The target is nitrogen regulatory protein P-II from Chloroflexota.

Target sequence: MKLILAILRDIDHDAVSQALTSAGYRVTMIASTGGFWRRGNTTLMVGCEDEQVEPALQIIRNNCQTPAEPGTRHATIFVIKVDQYVHF

Starting minibinder sequence: SNEDMRLLADVLAEVAKKFYPDIEILGVDFLYEAEEIIVDGEPARRAEIFIKFREGGKIYLLTIRAYVFENDEEDEVPSVTIYGIEVKEQ

A model of the two together, with the target as the first chain:
Amino acid sequence: MKLILAILRDIDHDAVSQALTSAGYRVTMIASTGGFWRRGNTTLMVGCEDEQVEPALQIIRNNCQTPAEPGTRHATIFVIKVDQYVHF
Amino acid sequence: SNEDMRLLADVLAEVAKKFYPDIEILGVDFLYEAEEIIVDGEPARRAEIFIKFREGGKIYLLTIRAYVFENDEEDEVPSVTIYGIEVKEQ
């Protein structure tokens, strides 16, 4: 299982979320509610199987608007594998 | 990059808050080791993410241990393997 964390500009998040949902992905939105580290961005969290990762990345890329300045990023995306061991 | 690690650490704190809404995030920090190591045949750098939070009047530290893989074909999408998650009361 993989977890995709997509940190998107606020202007892109609706289109990306709708495209992912329409393609059958489960999408959780993590809204920045005033954290001083994360203004102007929206994070989408997508849990999927290994085979689903690359198609999801393509959907995200295809649904972000072109950045206003050359060389700037559309989004920041982390693909996370969890080999979890938890202590309480 | 350190900038990307700051983003990841902050997002993981927001994820924790989303699923545990009664916590109060007190601080978020990270350590990103410059030395590359080989993990499963691929070069990676070790990282630790530290999320300090209050819950029920007590202070805890959440430590997330990860390998970060440099993506030489797609430098926009680093791969991250989390291999340890710990919570300790402070």

Every verdict on binding comes from a predicted interface, so structures and outcomes alike are computed, not measured.

Does Glu14→Asp make this a better or a worse binder in the prediction?

Result: A far better predicted binder. On the binder's first helix, Glu14 only grazes the target's Ile30 and Ala31. Asp14 rests against target Ser32 and Thr33, hydrogen-bonds to Thr33's backbone and side chain, and forms a salt bridge with target Arg38. The shorter side chain seems to put the same charge where this loop can use it. This candidate becomes the reference, the design to build on and beat.

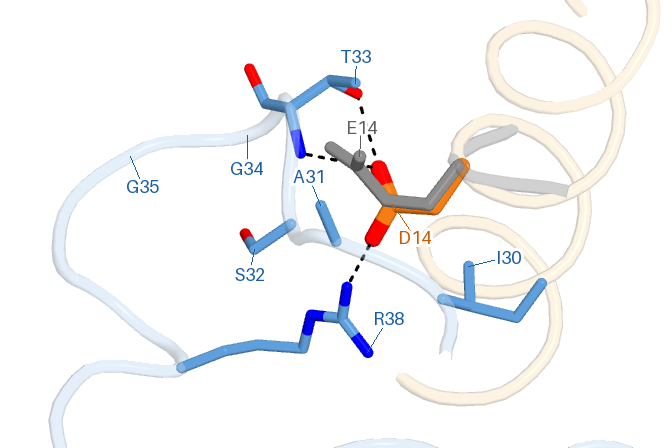
Glu14→Asp beside target Ser32, Thr33 and Arg38, with the old side chain gray, the new one orange and target residues blue. Throughout, dashed lines are the polar contacts of just the one model drawn; the text goes by what most predictions agree on, which may be fewer bonds.

Can a candidate with Lys18→Tyr, Asp75→Pro and Ser79→Met be expected to out-bind the reference?

Result: Yes, by a wide predicted margin. Lys18 touches only the target's Ile30, whereas the tyrosine spreads across Thr28, Ile30 and Met45, a largely nonpolar patch suited to a ring. In the binder's loop, position 75 switches its backbone hydrogen bond from target Arg61 to Arg73, Glu74 pairs with Arg61, and Glu76 gains a backbone bond to target Ile77. Met79 leans on target Val79, which serine only brushes. No mutation can claim the gain alone, and all three enter the reference.

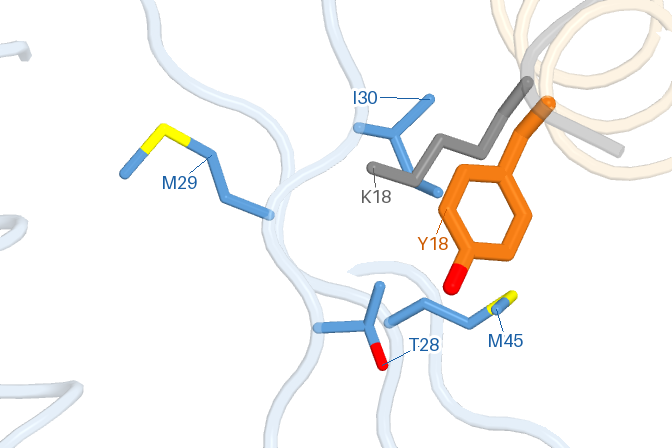
Lys18→Tyr beside target Thr28, Ile30 and Met45.

What is the expected affinity change for Leu8→Trp with Val80→Asn?

Result: A large predicted decrease. In the reference, helix residue Leu8 sits against the target's Phe78, while Val80, on the binder's fifth strand, meets target Ile80. The candidate has no reliable pose, so crowding by tryptophan and poor burial of polar asparagine are only guesses.

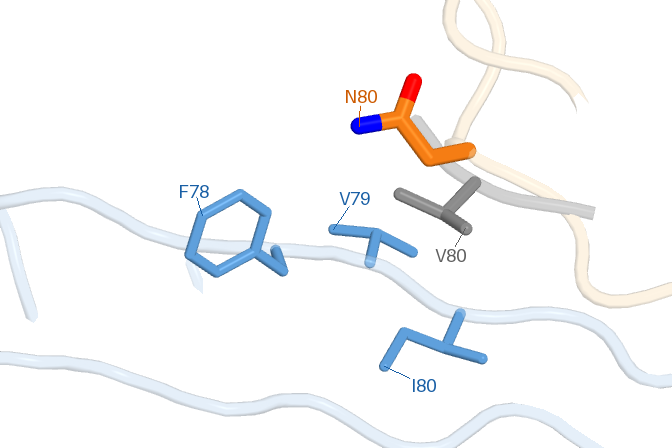
Val80→Asn, laid onto the reference pose, near target Phe78, Val79 and Ile80.

Would one expect the Leu8→Phe candidate to bind less well than the reference?

Result: Yes, it is predicted to bind less well. The ring keeps leucine's contact with target Phe78 and also reaches Ile80, but binder Asp4 loses Phe78 and binder Val11 loses target Leu5. The added bulk may unsettle its neighbors on the helix.

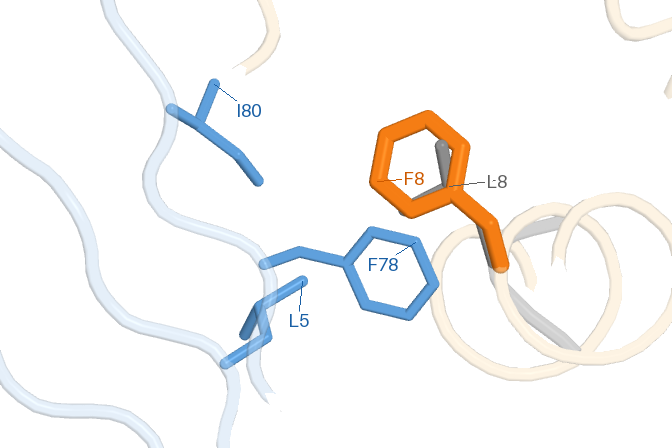
Leu8→Phe among target Leu5, Phe78 and Ile80.

Is the binder predicted to be better or worse with Val11→Ile, Val15→Trp and Val80→Ile?

Result: Far worse, by prediction. The valines all occupy nonpolar target surface: Val11 on Leu5 and Ile7, Val15 on Leu5, Ile30 and Met45, and Val80 on Ile80. Enlarging them together may overfill the interface, though no trustworthy pose emerges to show it.

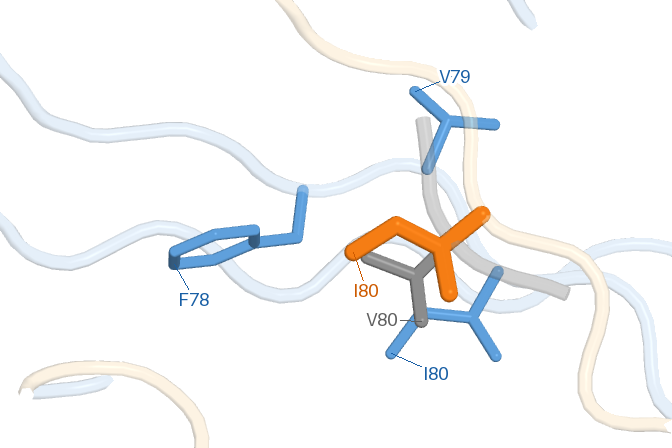
Binder Val80→Ile near target Phe78, Val79 and Ile80.

Can Lys17→Asn, Met79→Arg and Val80→Phe beat the reference's computed binding?

Result: No, the prediction falls far short. Asn17 retains the contact with target Thr33, Arg79 largely gives up methionine's hold on target Val79, and Phe80 reaches target Phe78 as well as Ile80. Elsewhere, binder Asp4, Tyr18 and Glu76 lose packing against target Phe78, Met45 and Arg73, respectively, suggesting a wider disturbance.

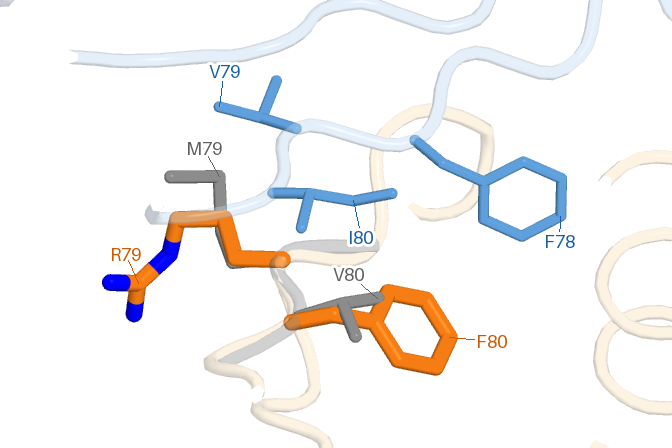
Val80→Phe and Met79→Arg beside target Phe78, Val79 and Ile80.

How is affinity expected to change with Asp14→Leu, Glu74→Gln and Pro75→Leu?

Result: A decrease is expected. Leu14 still touches target Ser32 but cannot make aspartate's polar bonds to Thr33 and Arg38. Gln74 reduces the salt bridge with target Arg61 to a hydrogen bond, and Leu75 lies against that arginine instead of bonding to Arg73. Lost charge pairing is a plausible cause.

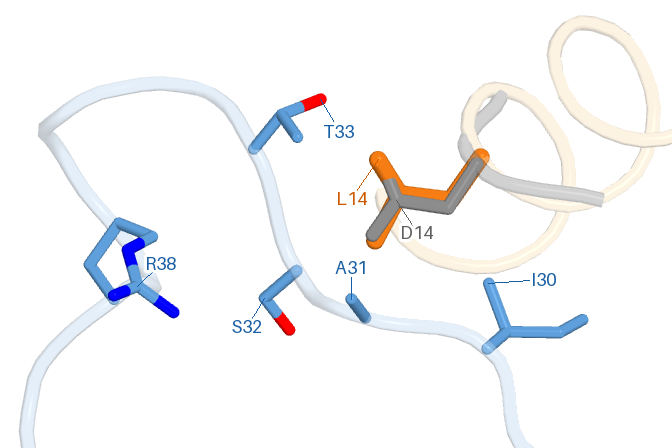
Asp14→Leu beside target Ser32, Thr33 and Arg38.

Should we expect a candidate with Phe19→Leu and Glu74→His to bind less well?

Result: Yes, much weaker binding is predicted. Helix position 19 trades the target's Met45 for Phe88. His74 loses the salt bridge to target Arg61 and finds no lasting partner, while binder Glu76 loses its backbone bond to target Ile77. Either mutation, or both, could be responsible.

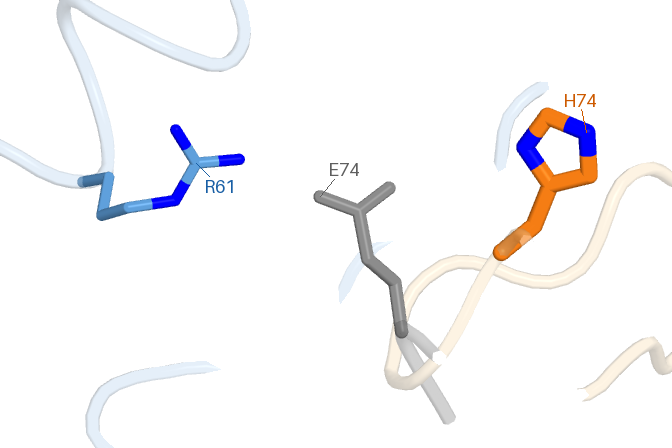
Glu74→His near target Arg61.

Does Val11→Ala give a better or a worse modelled binder?

Result: A far worse one, as modelled. Alanine keeps the target's Ile7 but no longer reaches Leu5, which binder Leu12 picks up. Binder Leu7 also loses target Phe78, and Tyr18 loses target Met45. In this reference, the smaller side chain appears to change how the helix sits.

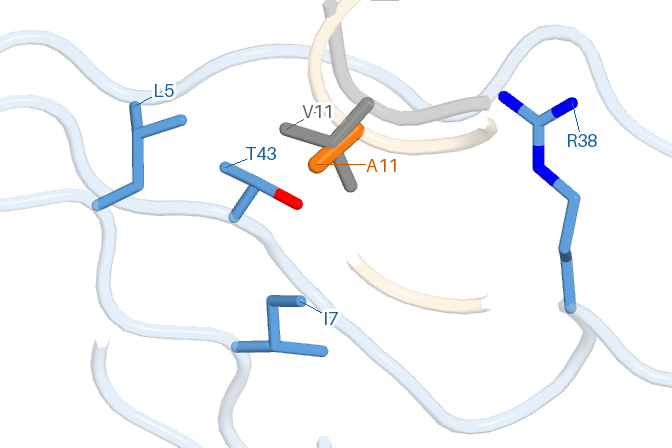
Val11→Ala among target Leu5, Ile7, Arg38 and Thr43.

Can a candidate with Val15→Leu, Val80→Glu and Tyr83→Val out-bind the reference in the prediction?

Result: No, its predicted binding is far weaker. Leu15 keeps the target's Ile30 and Met45 but loses Leu5. Glu80 preserves the backbone bonds to target Val79 and Lys81 but leaves Ile80, a nonpolar partner probably ill suited to a charge. Strand position 83 gives up only a faint contact with target Asp83.

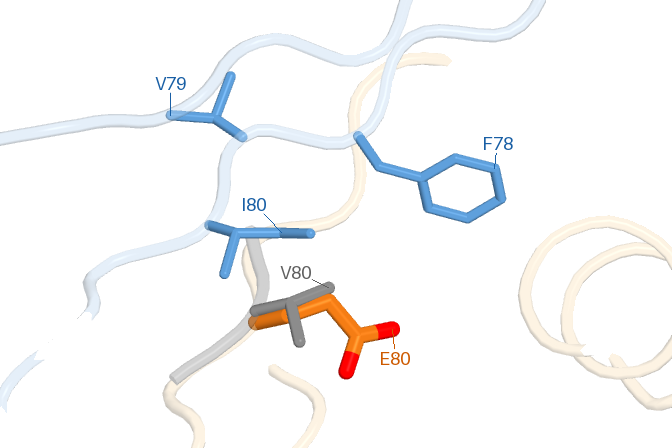
Val80→Glu beside target Phe78, Val79 and Ile80.

What affinity change should we expect from Asp4→Lys, Leu8→Ala and Tyr18→Arg?

Result: A steep predicted drop. These helix mutations remove the acid paired with the target's Arg73, the leucine on its Phe78 and the ring over its Thr28, Ile30 and Met45. Charge repulsion and lost packing could both contribute, but the candidate cannot be placed on the target with confidence.

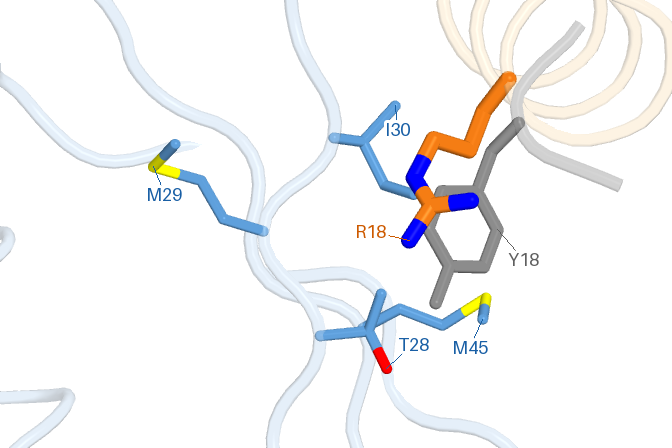
Tyr18→Arg near target Thr28, Ile30 and Met45.

Would one expect a loss of binding from Pro78→Ile with Met79→Ser?

Result: No, better binding is predicted. Like proline, Ile78 touches target Phe78 and bonds to the backbone of target Val79, but it adds a backbone bond to target Ile77. Proline lacks an amide hydrogen, so replacing it probably lets the strands pair more fully. Ser79, the starting residue, only skims target Val79, suggesting that methionine's packing is dispensable here. Both mutations enter the reference.

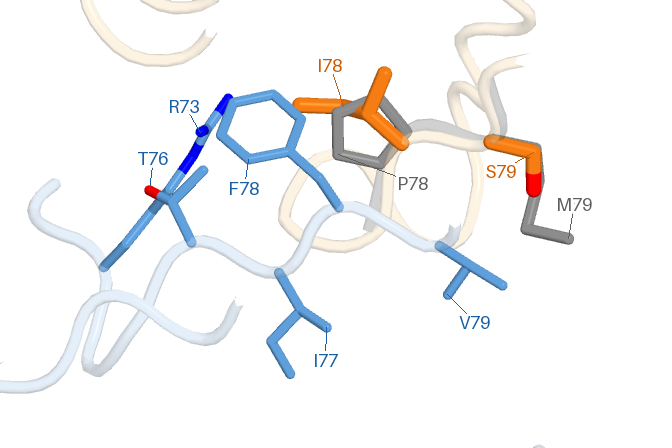
Pro78→Ile and Met79→Ser along target Ile77, Phe78 and Val79.

Do Glu55→Arg, Asn71→Asp and Glu76→Asp improve or worsen predicted binding?

Result: Neither; the prediction stays comparable. Binder positions 55, on the third strand, and 71, in a loop, have no lasting target contact before or after. Asp76 keeps the backbone bond to target Ile77, adds a salt bridge to target Arg61 and touches Arg73, without evident benefit.

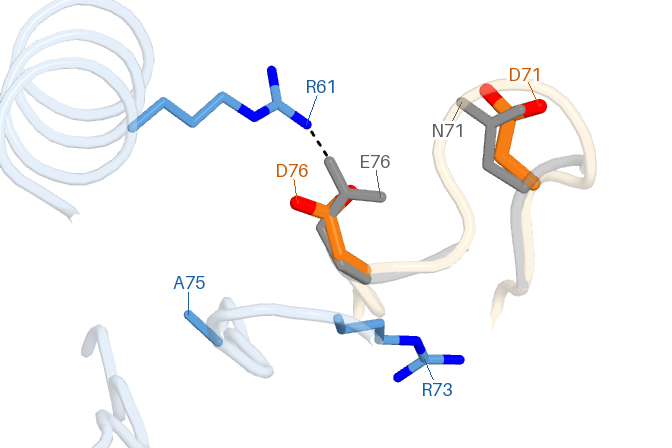
Glu76→Asp and Asn71→Asp, with target Arg61, Arg73 and Ala75.

Can Val11→Ala with Lys17→His be expected to out-bind the reference?

Result: No, the prediction is a tie. Ala11 only brushes the target's Leu5 and Ile7, where valine sits firmly, and His17 takes over lysine's contact with target Thr33. Alanine's earlier penalty does not show here. The histidine or the reference's revised strand may compensate, but the contacts do not settle it.

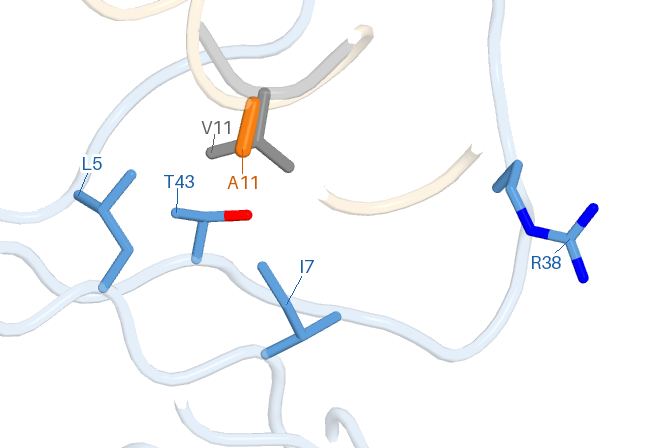
Val11→Ala near target Leu5, Ile7 and Thr43.

What is the expected affinity change for Glu74→Asp?

Result: None to speak of is predicted. The shorter acid keeps the salt bridge with target Arg61, so charge seems to matter more than reach at this loop position. New contacts between binder Glu76 and target His74 bring no clear gain.

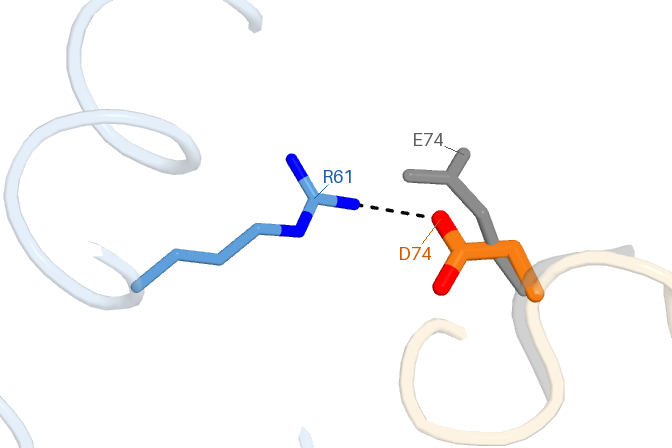
Glu74→Asp beside target Arg61.

Is a candidate with Tyr18→Arg, Ile78→Thr and Val80→Lys expected to bind less well than the reference?

Result: Yes, far weaker binding is predicted. Arg18 keeps only target Ile30 from the tyrosine's patch, and Thr78 loses target Phe78. Lys80 lies against target Phe78 and Ile80 with its backbone bonds intact, but binder Ile82 loses target Val82 and its backbone bond to Asp83. These more polar side chains seem a poor match for the nonpolar surface.

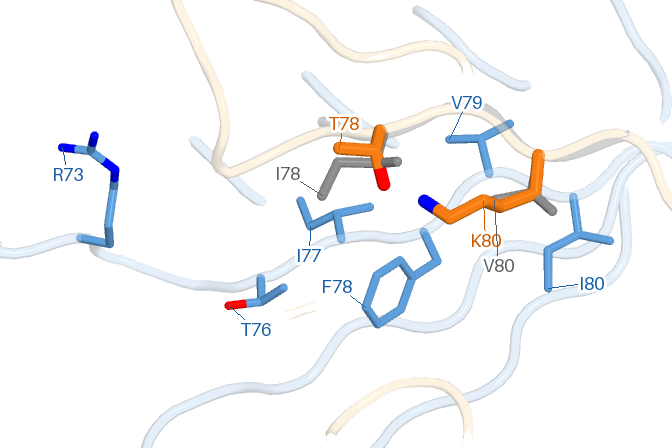
Val80→Lys and Ile78→Thr along target Ile77, Phe78, Val79 and Ile80.

Do Pro75→Trp, Ser79→Phe and Ile85→Tyr make a better or a worse predicted binder?

Result: A far worse predicted binder. The pose shifts. Trp75 leaves target Arg73 to pair with Ile77 and Val79, while Phe79 moves from target Val79 to pair with Lys81 and Asp83. Tyr85 loses isoleucine's contact with target Phe88. The bulky rings apparently favor a slipped alignment of the strands.

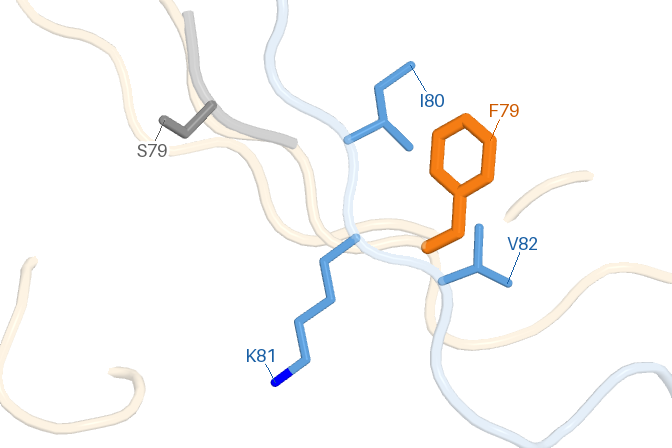
Ser79→Phe near target Ile80, Lys81 and Val82, with the old binder laid onto the new pose.

Can Glu76→Asp alone beat the reference's modelled binding?

Result: No, they are predicted to tie. Aspartate again keeps the backbone bond to target Ile77 and adds a salt bridge to target Arg61. That arginine already pairs with binder Glu74 in the reference, which may leave little to gain.

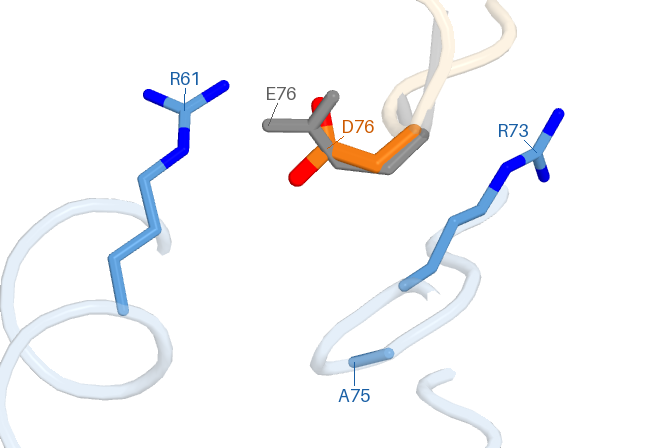
Glu76→Asp beside target Arg61, Arg73 and Ala75.

How is affinity expected to respond to Leu12→Val with Glu76→Asp?

Result: Hardly any change is expected. Helix residue Leu12 only grazes the target's Leu5 and Ile80, so valine's loss of contact probably costs little. Asp76 once more pairs with target Arg61, and the reference stands.

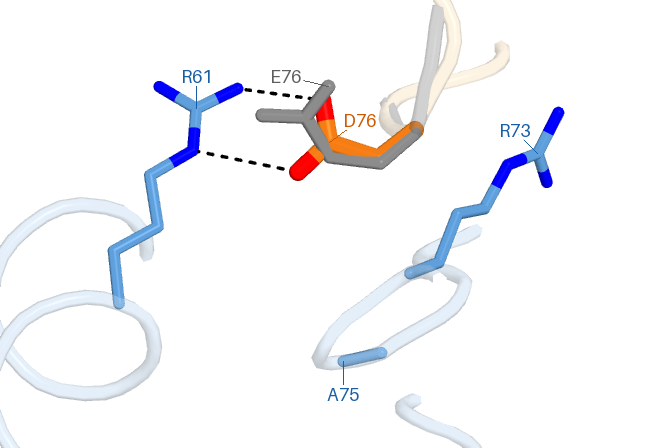
Glu76→Asp with target Arg61, Arg73 and Ala75.

The best design overall is the Pro78→Ile, Met79→Ser candidate, predicted to bind far better than the start and with a confidently modelled interface. It carries Glu14→Asp, Lys18→Tyr, Asp75→Pro and Pro78→Ile, with position 79 back at serine.

Final sequence: SNEDMRLLADVLADVAKYFYPDIEILGVDFLYEAEEIIVDGEPARRAEIFIKFREGGKIYLLTIRAYVFENDEEPEVISVTIYGIEVKEQ

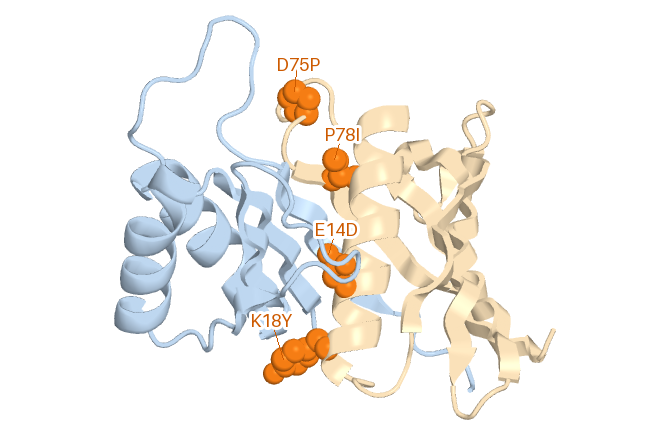
The final complex, with the target pale blue, the binder pale orange and side chains that differ from the start as orange spheres.

So what does this target want? The predictions favor a helix and a strand sharing a nonpolar surface, with charge pairs alongside. On the helix, they favor moderate hydrophobic side chains, Leu7, Leu8, Val11 and Val15, against the target's Leu5, Ile7, Ile30 and Phe78, and the rings of Tyr18 and Phe19 over target Met45. The clearest single preference is a short acid at binder position 14, facing target Thr33 and Arg38. The best design also pairs Asp4 with target Arg73 and keeps Pro75 in its loop, where either acid at 74 serves target Arg61.

Along the strand, the predictions favor backbone pairing with the target from Ile77 to Asp83, supported by the binder's branched, nonpolar Ile78, Val80 and Ile82. They argue against extra bulk at binder position 8, and shrinking Val11 is risky, though tolerated in one setting. On the less direct evidence of combined mutations, they also disfavor replacing Val80, putting arginine at 18, removing the acids at 14 and 74, and loading the strand and its adjoining loop with large rings.